# Designing a nanobody against a HicA family toxin

The target is a bacterial HicA family toxin from a type II toxin-antitoxin system.

Target sequence: MGKFENLLDKILRGLADNNIDFQELCRLLVRFGFDERIKGSHHIFSKEGVEEIINLQSASAGKAKGYQVKQVRSIILKYRLLSPKENE

Starting nanobody, numbered sequentially: ELQLVESGGGLVQAGGSLTVSCAASGSTSGIQIMGWSRQAPGKERELVAEINADGDTDYADTVKGRFTISRDNAKNTLYLQMNSLKPEDTAMYYCAAWVDNPATKDIDEYWGQGTQVTVSG

Predicted starting complex, target first:
């Protein structure tokens, strides 16, 4: 299983939401086809077909905020975002 | 247009408690996140606490267990209850909101003017 699939599995399991690397989470969203814009410390993600606009900000030590990981997990599940490779 | 007005700051003894408030008015629909940041003299502004529309919260490590963020949706008012206050908590406290802008697929950022909290030891 590759790095992306391991991160995705970690996010979907929901057992380590306070220990997800912020930059890796941002790259995962880009791999799912989200457009990323950076405004100050906020990373704004949008994707055609996804109603939500995702707004991420790093916690200390380069980690994602736990509640934001939970929000990303909910969006992945809601829109059935699968493997970034060919959306399989 | 969203307006944010803080109130409730003041002077308090170390070990004491204080609640600051932030009244939101104008266009309050689409608020994703509201939060409190603080800036002490000579320091950079730092995030203290935030709350999203679902009630999920995040706190700076320096305030966990002492500060509680909450929101009254009926009054469009954000609160920060500060307990066990320390002189290091002395700062200007700012309310902020991040609001969806679906027309531009973007987030608009709003800040209040700040309310001073001074903790004497």
């Amino acid at each position: 299983m590759g790095k992306f699939e391991n991160l995705l599995d970690k996010i979907l399991r929901g057992l380590a939401d306070n220990n997800i690397d912020f930059q890796e989470l941002c790259r995962l969203l880009v791999r799912f086809g989200f457009d990323e814009r950076i405004k100050g410390s906020h990373h704004i993600f949008s994707k055609e077909g996804v109603e939500e606009i995702i707004n991420l900000q790093s916690a200390s030590a380069g980690k994602a905020k736990g509640y934001q990981v939970k929000q990303v997990r909910s969006i992945i599940l809601k829109y059935r975002l699968l493997s970034p490779k060919e959306n399989e | 247009e969203l307006q944010l007005v803080e109130s409730g700051g003041g002077l308090v003894q170390a070990g004491g408690s204080l609640t600051v408030s932030c009244a939101a008015s104008g266009s309050t629909s689409g608020i994703q996140i509201m939060g409190w940041s603080r800036q002490a003299p000579g320091k950079e502004r730092e995030l203290v606490a935030e709350i999203n529309a679902d009630g999920d919260t995040d706190y700076a490590d320096t305030v966990k267990g002492r500060f509680t963020i909450s929101r009254d949706n009926a009054k469009n008012t954000l609160y920060l209850q500060m307990n066990s206050l320390k002189p290091e908590d002395t700062a200007m406290y700012y309310c902020a909101a991040w609001v969806d802008n679906p027309a531009t697929k973007d987030i608009d950022e709003y800040w209040g003017q700040g309310t001073q909290v001074t903790v004497s030891g």

All structures and effects on binding described here come from computational prediction, not from laboratory measurement.

## Trial 1

The starting nanobody is the first template, the design on which changes are made until a better one replaces it. It is altered by Glu50Tyr, Asp58Glu and Asp106Tyr. In its CDR2 loop, Glu50 forms a salt bridge with target Lys65 and a hydrogen bond with target Tyr67, while Asp58 rests against both. In CDR3, Asp106 pairs with target Lys39.

The predicted grip is greatly loosened, and no reliable complex emerges. Lost salt bridges are a plausible cause.

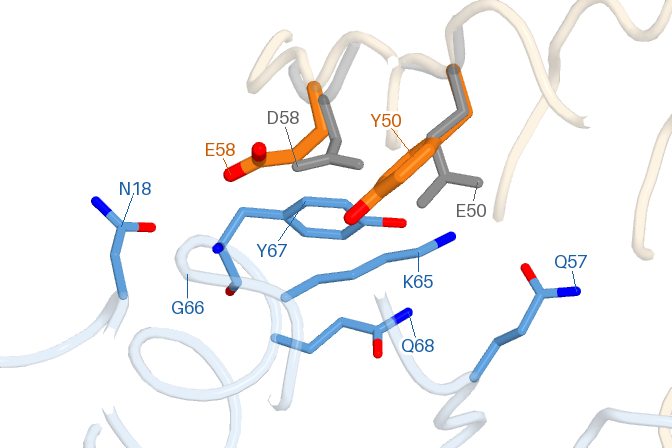
Glu50Tyr and Asp58Glu overlaid on the template's pose near target Lys65 and Tyr67, with old side chains gray, new ones orange and target residues blue. These views use one predicted model apiece and draw its polar contacts as dashes; the text goes by what most predictions agree on, which may be fewer bonds.

## Trial 2

Asp100Asn removes a CDR3 charge that only grazes target Ile53. The substitution is predicted to be roughly neutral for affinity, so the template keeps Asp100. Asparagine makes the same faint contact, suggesting that this charge matters little.

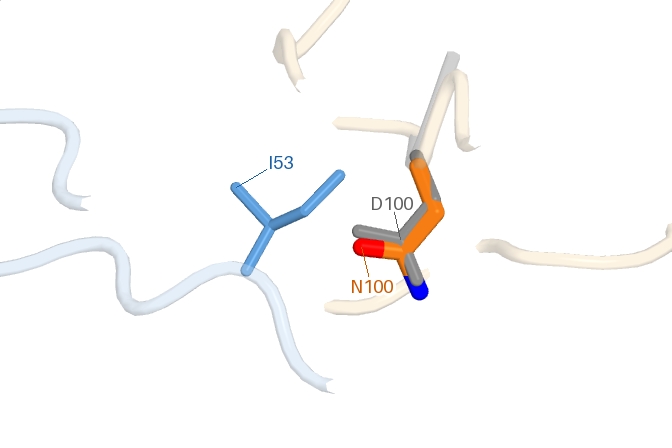
Asp100Asn beside target Ile53.

## Trial 3

Ile33Val, Glu50Arg and Asp58Ser come together. Binder Ile33, in CDR1, brushes target Asn55, Tyr67 and Gln68, while both acidic residues meet target Lys65 and Tyr67.

The variant performs far worse than the template in prediction, with no convincing placement on the target. Arg50 could repel target Lys65, although its effect is not isolated.

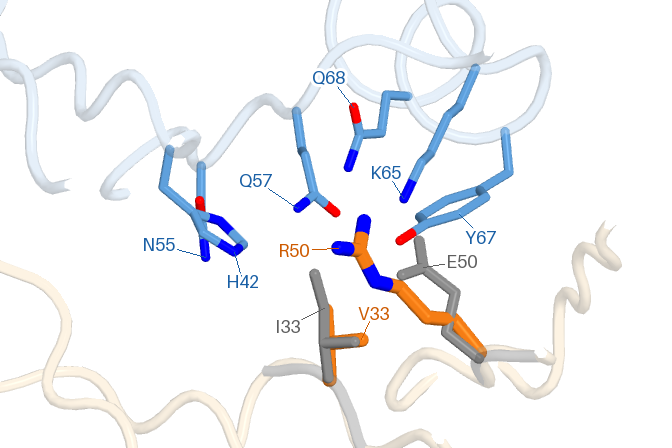
Glu50Arg and Ile33Val overlaid on the template's pose near target Asn55, Lys65 and Tyr67.

## Trial 4

Asp58Lys reverses a charge beside target Lys65 and Tyr67. Ile107Val shortens a CDR3 residue that lies against target Ile44 and Ile53 and hydrogen-bonds through its backbone to target Lys39.

Binding is expected to deteriorate sharply, and the variant's position is uncertain. Repulsion from Lys65 and reduced hydrophobic contact could both contribute.

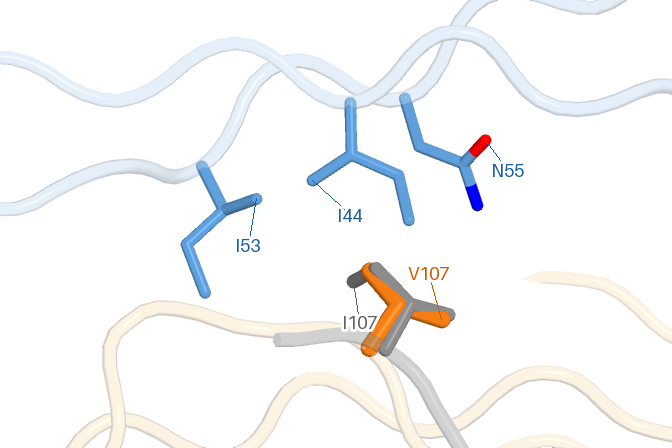
Ile107Val beside target Ile44, Ile53 and Asn55.

## Trial 5

Trp98Met, Asn101Ser and Ile107Leu all fall in CDR3. Trp98 leans on target His42 and hydrogen-bonds to it, Asn101 skims target Ile53, and Ile107 covers target Ile44 and Ile53.

Together they give a computed affinity that is compromised. Met98 still meets His42 but lacks the hydrogen bond, Ser101 stays peripheral, and Leu107 keeps the old contacts while adding target Asn55. Losing the tryptophan ring may be the main cost.

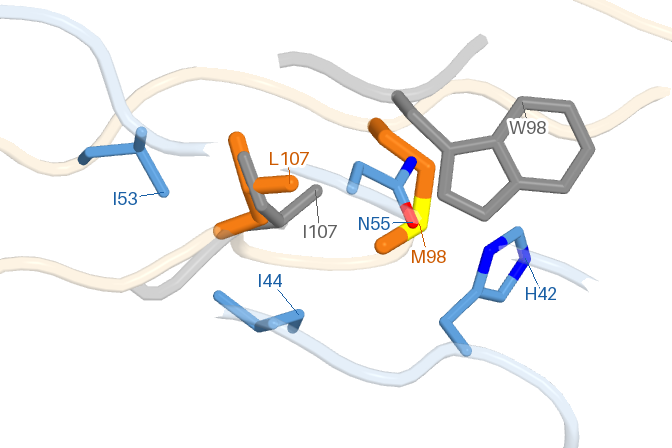
Ile107Leu and Trp98Met near target His42, Ile44, Ile53 and Asn55.

## Trial 6

Asp58Asn neutralizes the binder residue next to target Lys65 and Tyr67, and Ile107Pro replaces the one whose backbone bonds to target Lys39.

When these enter the template, predicted binding declines steeply, leaving no dependable structure. Proline has no amide hydrogen and restricts the backbone, so it may disrupt the pairing with Lys39, though Asn58 could share responsibility.

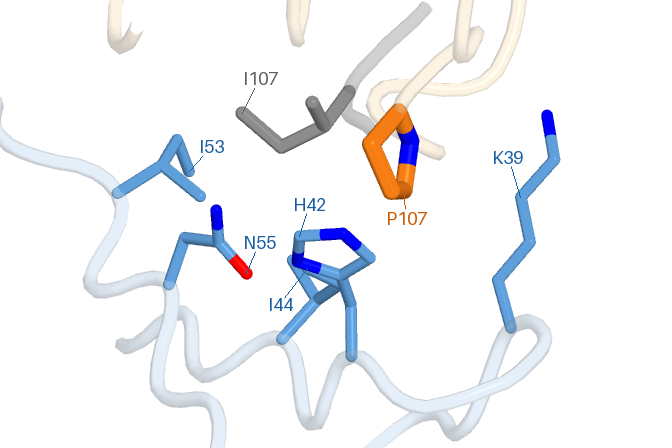
Ile107Pro near target Lys39, Ile44 and Ile53.

## Trial 7

The binder is altered by Trp98Leu alone, replacing the ring that contacts target His42. Its modelled grip is thereby loosened.

Leu98 scarcely reaches target His42 and Asn55, and a new contact between binder Lys105 and target Ser46 does not compensate. As trial 5 also hints, a smaller, nonaromatic side chain seems to fill this space less well.

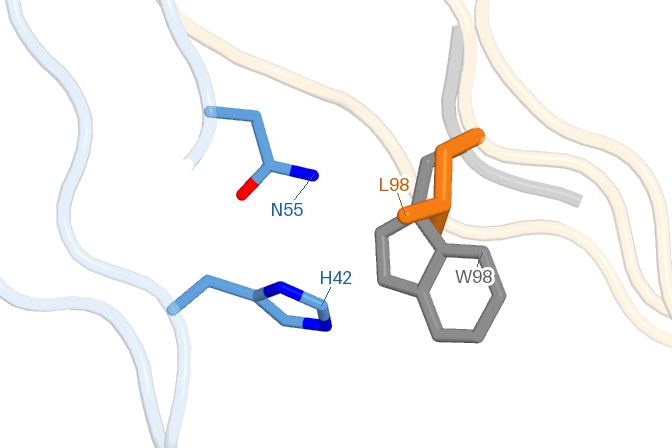
Trp98Leu beside target His42 and Asn55.

## Trial 8

Glu50Gly removes the side chain that engages target Lys65 and Tyr67. It comes with Thr104Val, at a glancing CDR3 contact with target Arg37, and Ile107Val, over target Ile44 and Ile53.

These substitutions greatly reduce predicted affinity, and no clear binding mode remains. Losing Glu50's interactions is a likely reason, but neither valine is tested separately.

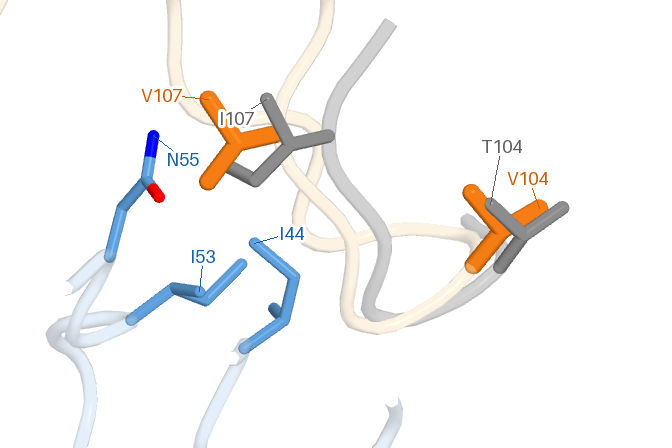
Ile107Val and Thr104Val, shown with target Ile44, Ile53 and Asn55.

## Trial 9

Asp58Tyr replaces the short acidic side chain lying against target Lys65 and Tyr67. The variant is predicted to perform better than the template and takes its place.

Tyr58 keeps both neighbors and also reaches target Ala59, while binder Lys105 gains contact with target Ser46. Asp58 had no salt bridge to lose, and a broad ring probably covers this surface better. A nearby lysine does not always call for an acid.

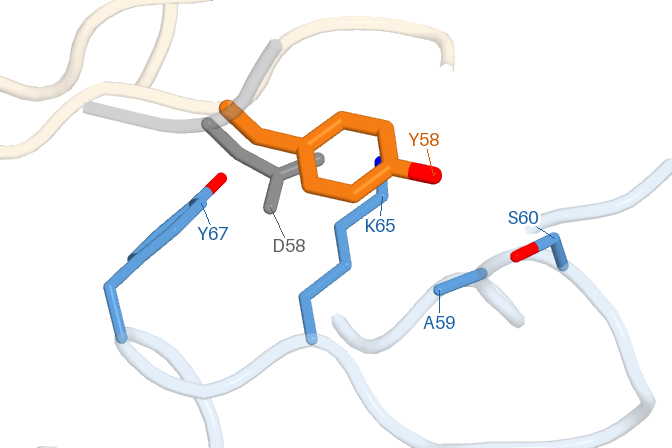
Asp58Tyr beside target Ala59, Ser60, Lys65 and Tyr67.

## Trial 10

Glu50Tyr, Trp98Thr and Asp100Trp are combined. Binder Glu50 bonds to target Lys65 and Tyr67, Trp98 sits against target His42, and Asp100 lightly touches target Ile53.

Binding is expected to deteriorate severely, with no trustworthy arrangement of the complex. Giving up the salt bridge and the ring at 98 could explain this, whatever Trp100 does.

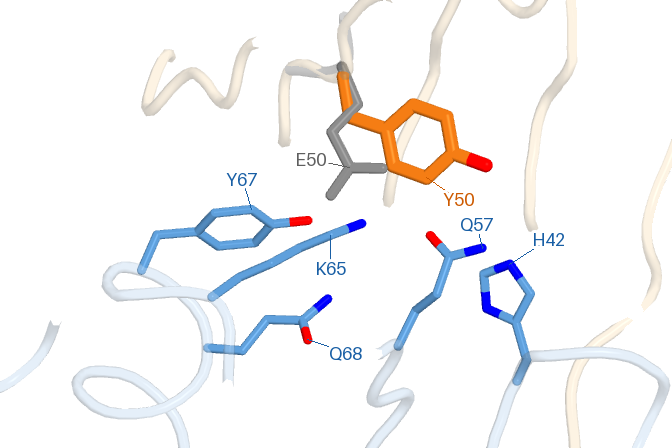
Glu50Tyr overlaid on the template's pose near target Lys65 and Tyr67.

## Trial 11

Pro102Tyr and Lys105Arg alter CDR3. Pro102 hardly meets target Ile53, while Lys105 in this template touches target Ser46 and forms a salt bridge with target Glu48.

The pair gives an improved computed affinity, and both changes join the template. Tyr102 settles against Ile53. Arg105 retains Ser46 and trades the salt bridge for hydrogen bonds, reaching the backbone of target Lys47 and, through its own backbone, target Arg37. The gain may come from hydrophobic coverage, hydrogen bonding or both.

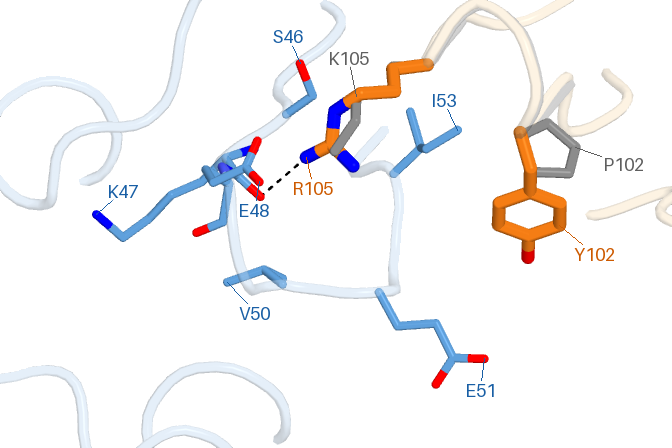
Lys105Arg and Pro102Tyr near target Ser46, Lys47, Glu48 and Ile53.

## Trial 12

The changes are Gln32Tyr, Asn101Met and Arg105Met. Gln32, in CDR1, hydrogen-bonds to target Asn55 and the backbone of target Ile53. Asn101 grazes Ile53, and Arg105 engages target Arg37, Ser46 and Lys47.

When they are introduced, predicted binding declines drastically and the binder cannot be placed reliably. Disrupted hydrogen bonding at 32 and 105 is a reasonable explanation.

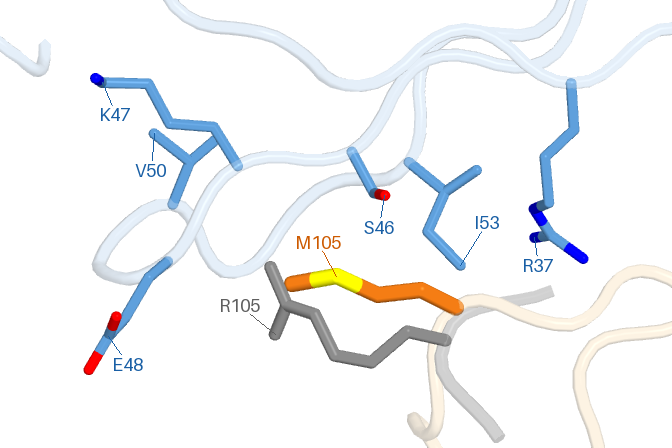
Arg105Met near target Arg37, Ser46, Lys47 and Glu48.

## Trial 13

The binder is altered by Ile33Asn, at a position only lightly touching target Asn55, Tyr67 and Gln68. Its predicted grip is greatly loosened.

Asn33 gains a hydrogen bond to Tyr67, but binder Glu50 loses its close fit against target Lys65 and Tyr67. The hydrophobic residue at 33 may therefore support the neighboring interface despite making little contact itself.

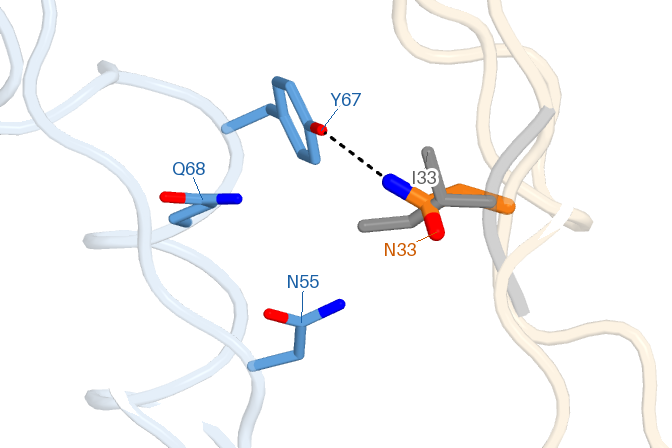
Ile33Asn beside target Asn55, Tyr67 and Gln68.

## Trial 14

Tyr58Asp and Arg105Lys restore starting residues, alongside Ile107Thr. On the target, Tyr58 covers Ala59, Lys65 and Tyr67; Arg105 meets Arg37, Ser46 and Lys47; and Ile107 spans Ile44 and Ile53.

The substitutions strongly reduce modelled affinity. Asp58 misses Ala59, Lys105 retains only Ser46, and Thr107 loses Ile53. Binder Asp100 now contacts Ile53, but binder Gln32 loses its hydrogen bonds. Undoing earlier gains probably hurts, and polar threonine may suit the hydrophobic patch poorly.

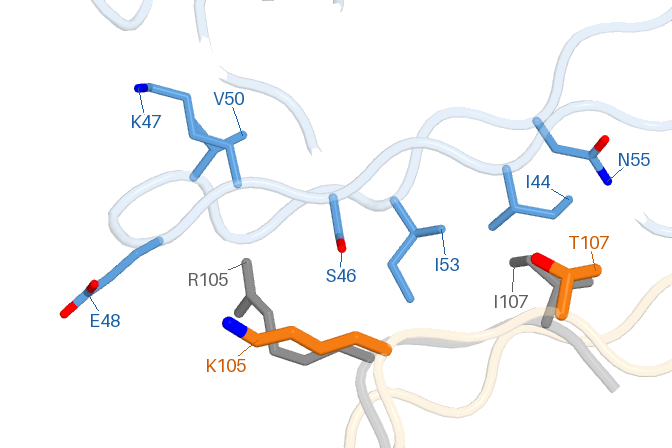
Arg105Lys and Ile107Thr near target Ile44, Ser46, Lys47 and Ile53.

## Trial 15

Gly30Asn and Ile33Leu in CDR1 accompany Asn52Ser in CDR2. Gly30 has no lasting target contact, Ile33 brushes target Asn55, Tyr67 and Gln68, and Asn52 rests on Tyr67.

The variant performs better in prediction and becomes the template. Asn30 still lacks a steady partner, Leu33 skims target His42, Asn55 and Tyr67, and Ser52 stays on Tyr67. Binder Arg105 gains contact with target Glu48. These small differences do not clearly explain the improvement.

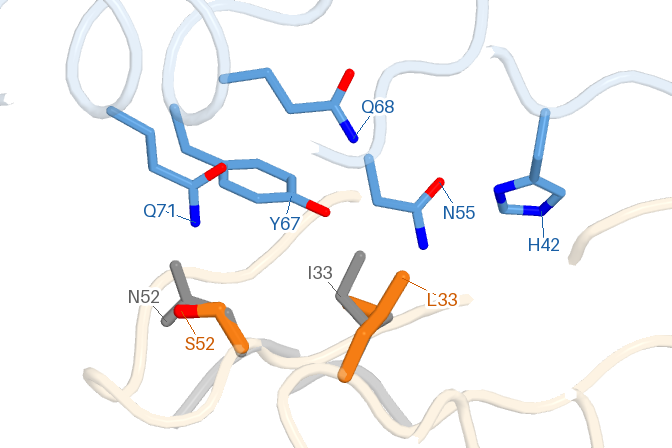
Asn52Ser and Ile33Leu near target His42, Asn55 and Tyr67.

## Trial 16

Glu50Asp shortens the acid bonded to target Lys65 and Tyr67, and Tyr58His shrinks the ring covering those residues and target Ala59. Binding is expected to deteriorate greatly.

Asp50 keeps the salt bridge and hydrogen bond but no longer nestles against Lys65. His58 retains the same neighbors, and binder Asp61 gains a hydrogen bond to target Ser60. The contacts hardly explain so large a loss, though reach and ring size may matter.

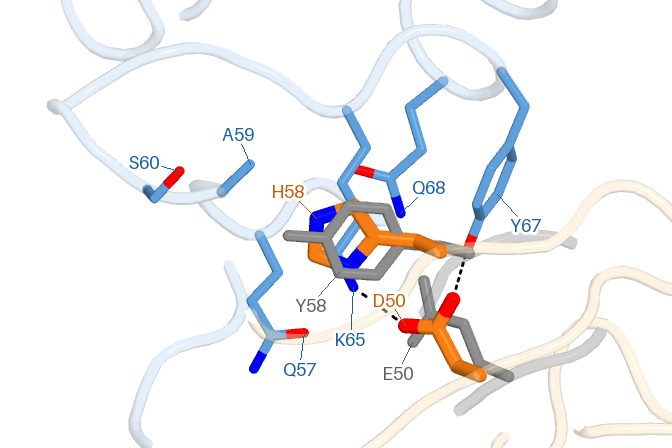
Glu50Asp and Tyr58His near target Ala59, Lys65 and Tyr67.

## Trial 17

Gln32Leu, Trp98Tyr and Asp106Gln come together. Gln32 bonds to target Ile53 and Asn55, Trp98 lies on target His42, and Asp106 now forms salt bridges with target Arg37 and Lys39.

They give a severely compromised computed affinity, without a credible complex. Leucine's side chain cannot hydrogen-bond and glutamine cannot form salt bridges, which may account for the loss. The effect of Tyr98 remains unresolved.

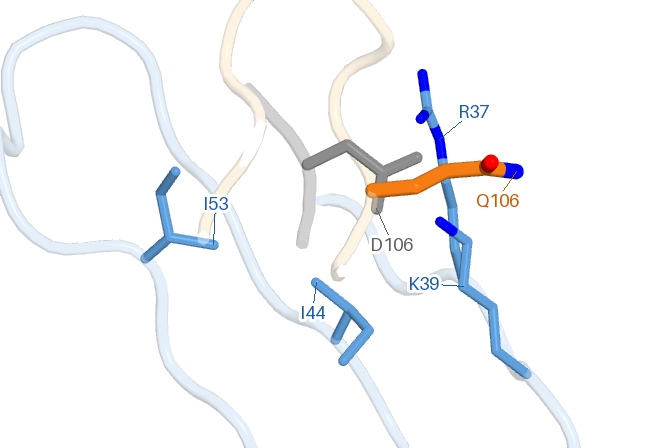
Asp106Gln overlaid on the template's pose near target Arg37 and Lys39.

## What this target wants from a binder

The best design comes from trial 15 and carries Gly30Asn, Ile33Leu, Asn52Ser, Asp58Tyr, Pro102Tyr and Lys105Arg. It is predicted to bind far better than the starting nanobody, with a confidently modelled interface.

Final sequence: ELQLVESGGGLVQAGGSLTVSCAASGSTSNIQLMGWSRQAPGKERELVAEISADGDTYYADTVKGRFTISRDNAKNTLYLQMNSLKPEDTAMYYCAAWVDNYATRDIDEYWGQGTQVTVSG

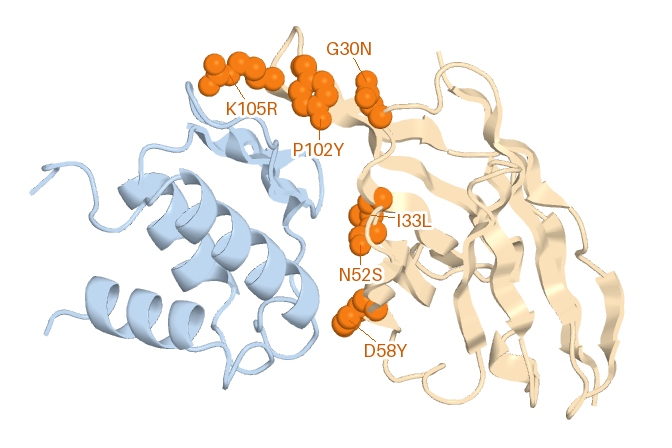
The final complex, with the target pale blue, the binder pale orange and side chains that differ from the start as orange spheres.

Around target Lys65 and Tyr67, the predictions favor a long acid at binder position 50 and tyrosine at 58, the only beneficial change tested alone. Binder Ser52 and Asp56 also contact Tyr67, and Asp56, never varied, pairs with target Lys70. Nearby, they favor hydrophobic leucine or isoleucine at binder position 33, and Trp98 against target His42.

Over target Ile44 and Ile53, the favored binder places hydrophobic Ile107, with aromatic Tyr102 also covering Ile53. Polar binder residues surround this patch: Gln32 bonds to target Ile53 and Asn55, Arg105 to the backbone of target Lys47, and acidic Asp106 to target Arg37 and Lys39.

The predictions argue against asparagine at binder position 33 and leucine at 98. Less directly, because those changes come in combinations, they discourage shortening or replacing Glu50, placing a positive charge at 58, putting proline or a smaller side chain at 107, and removing the bonding groups at 32, 105 and 106.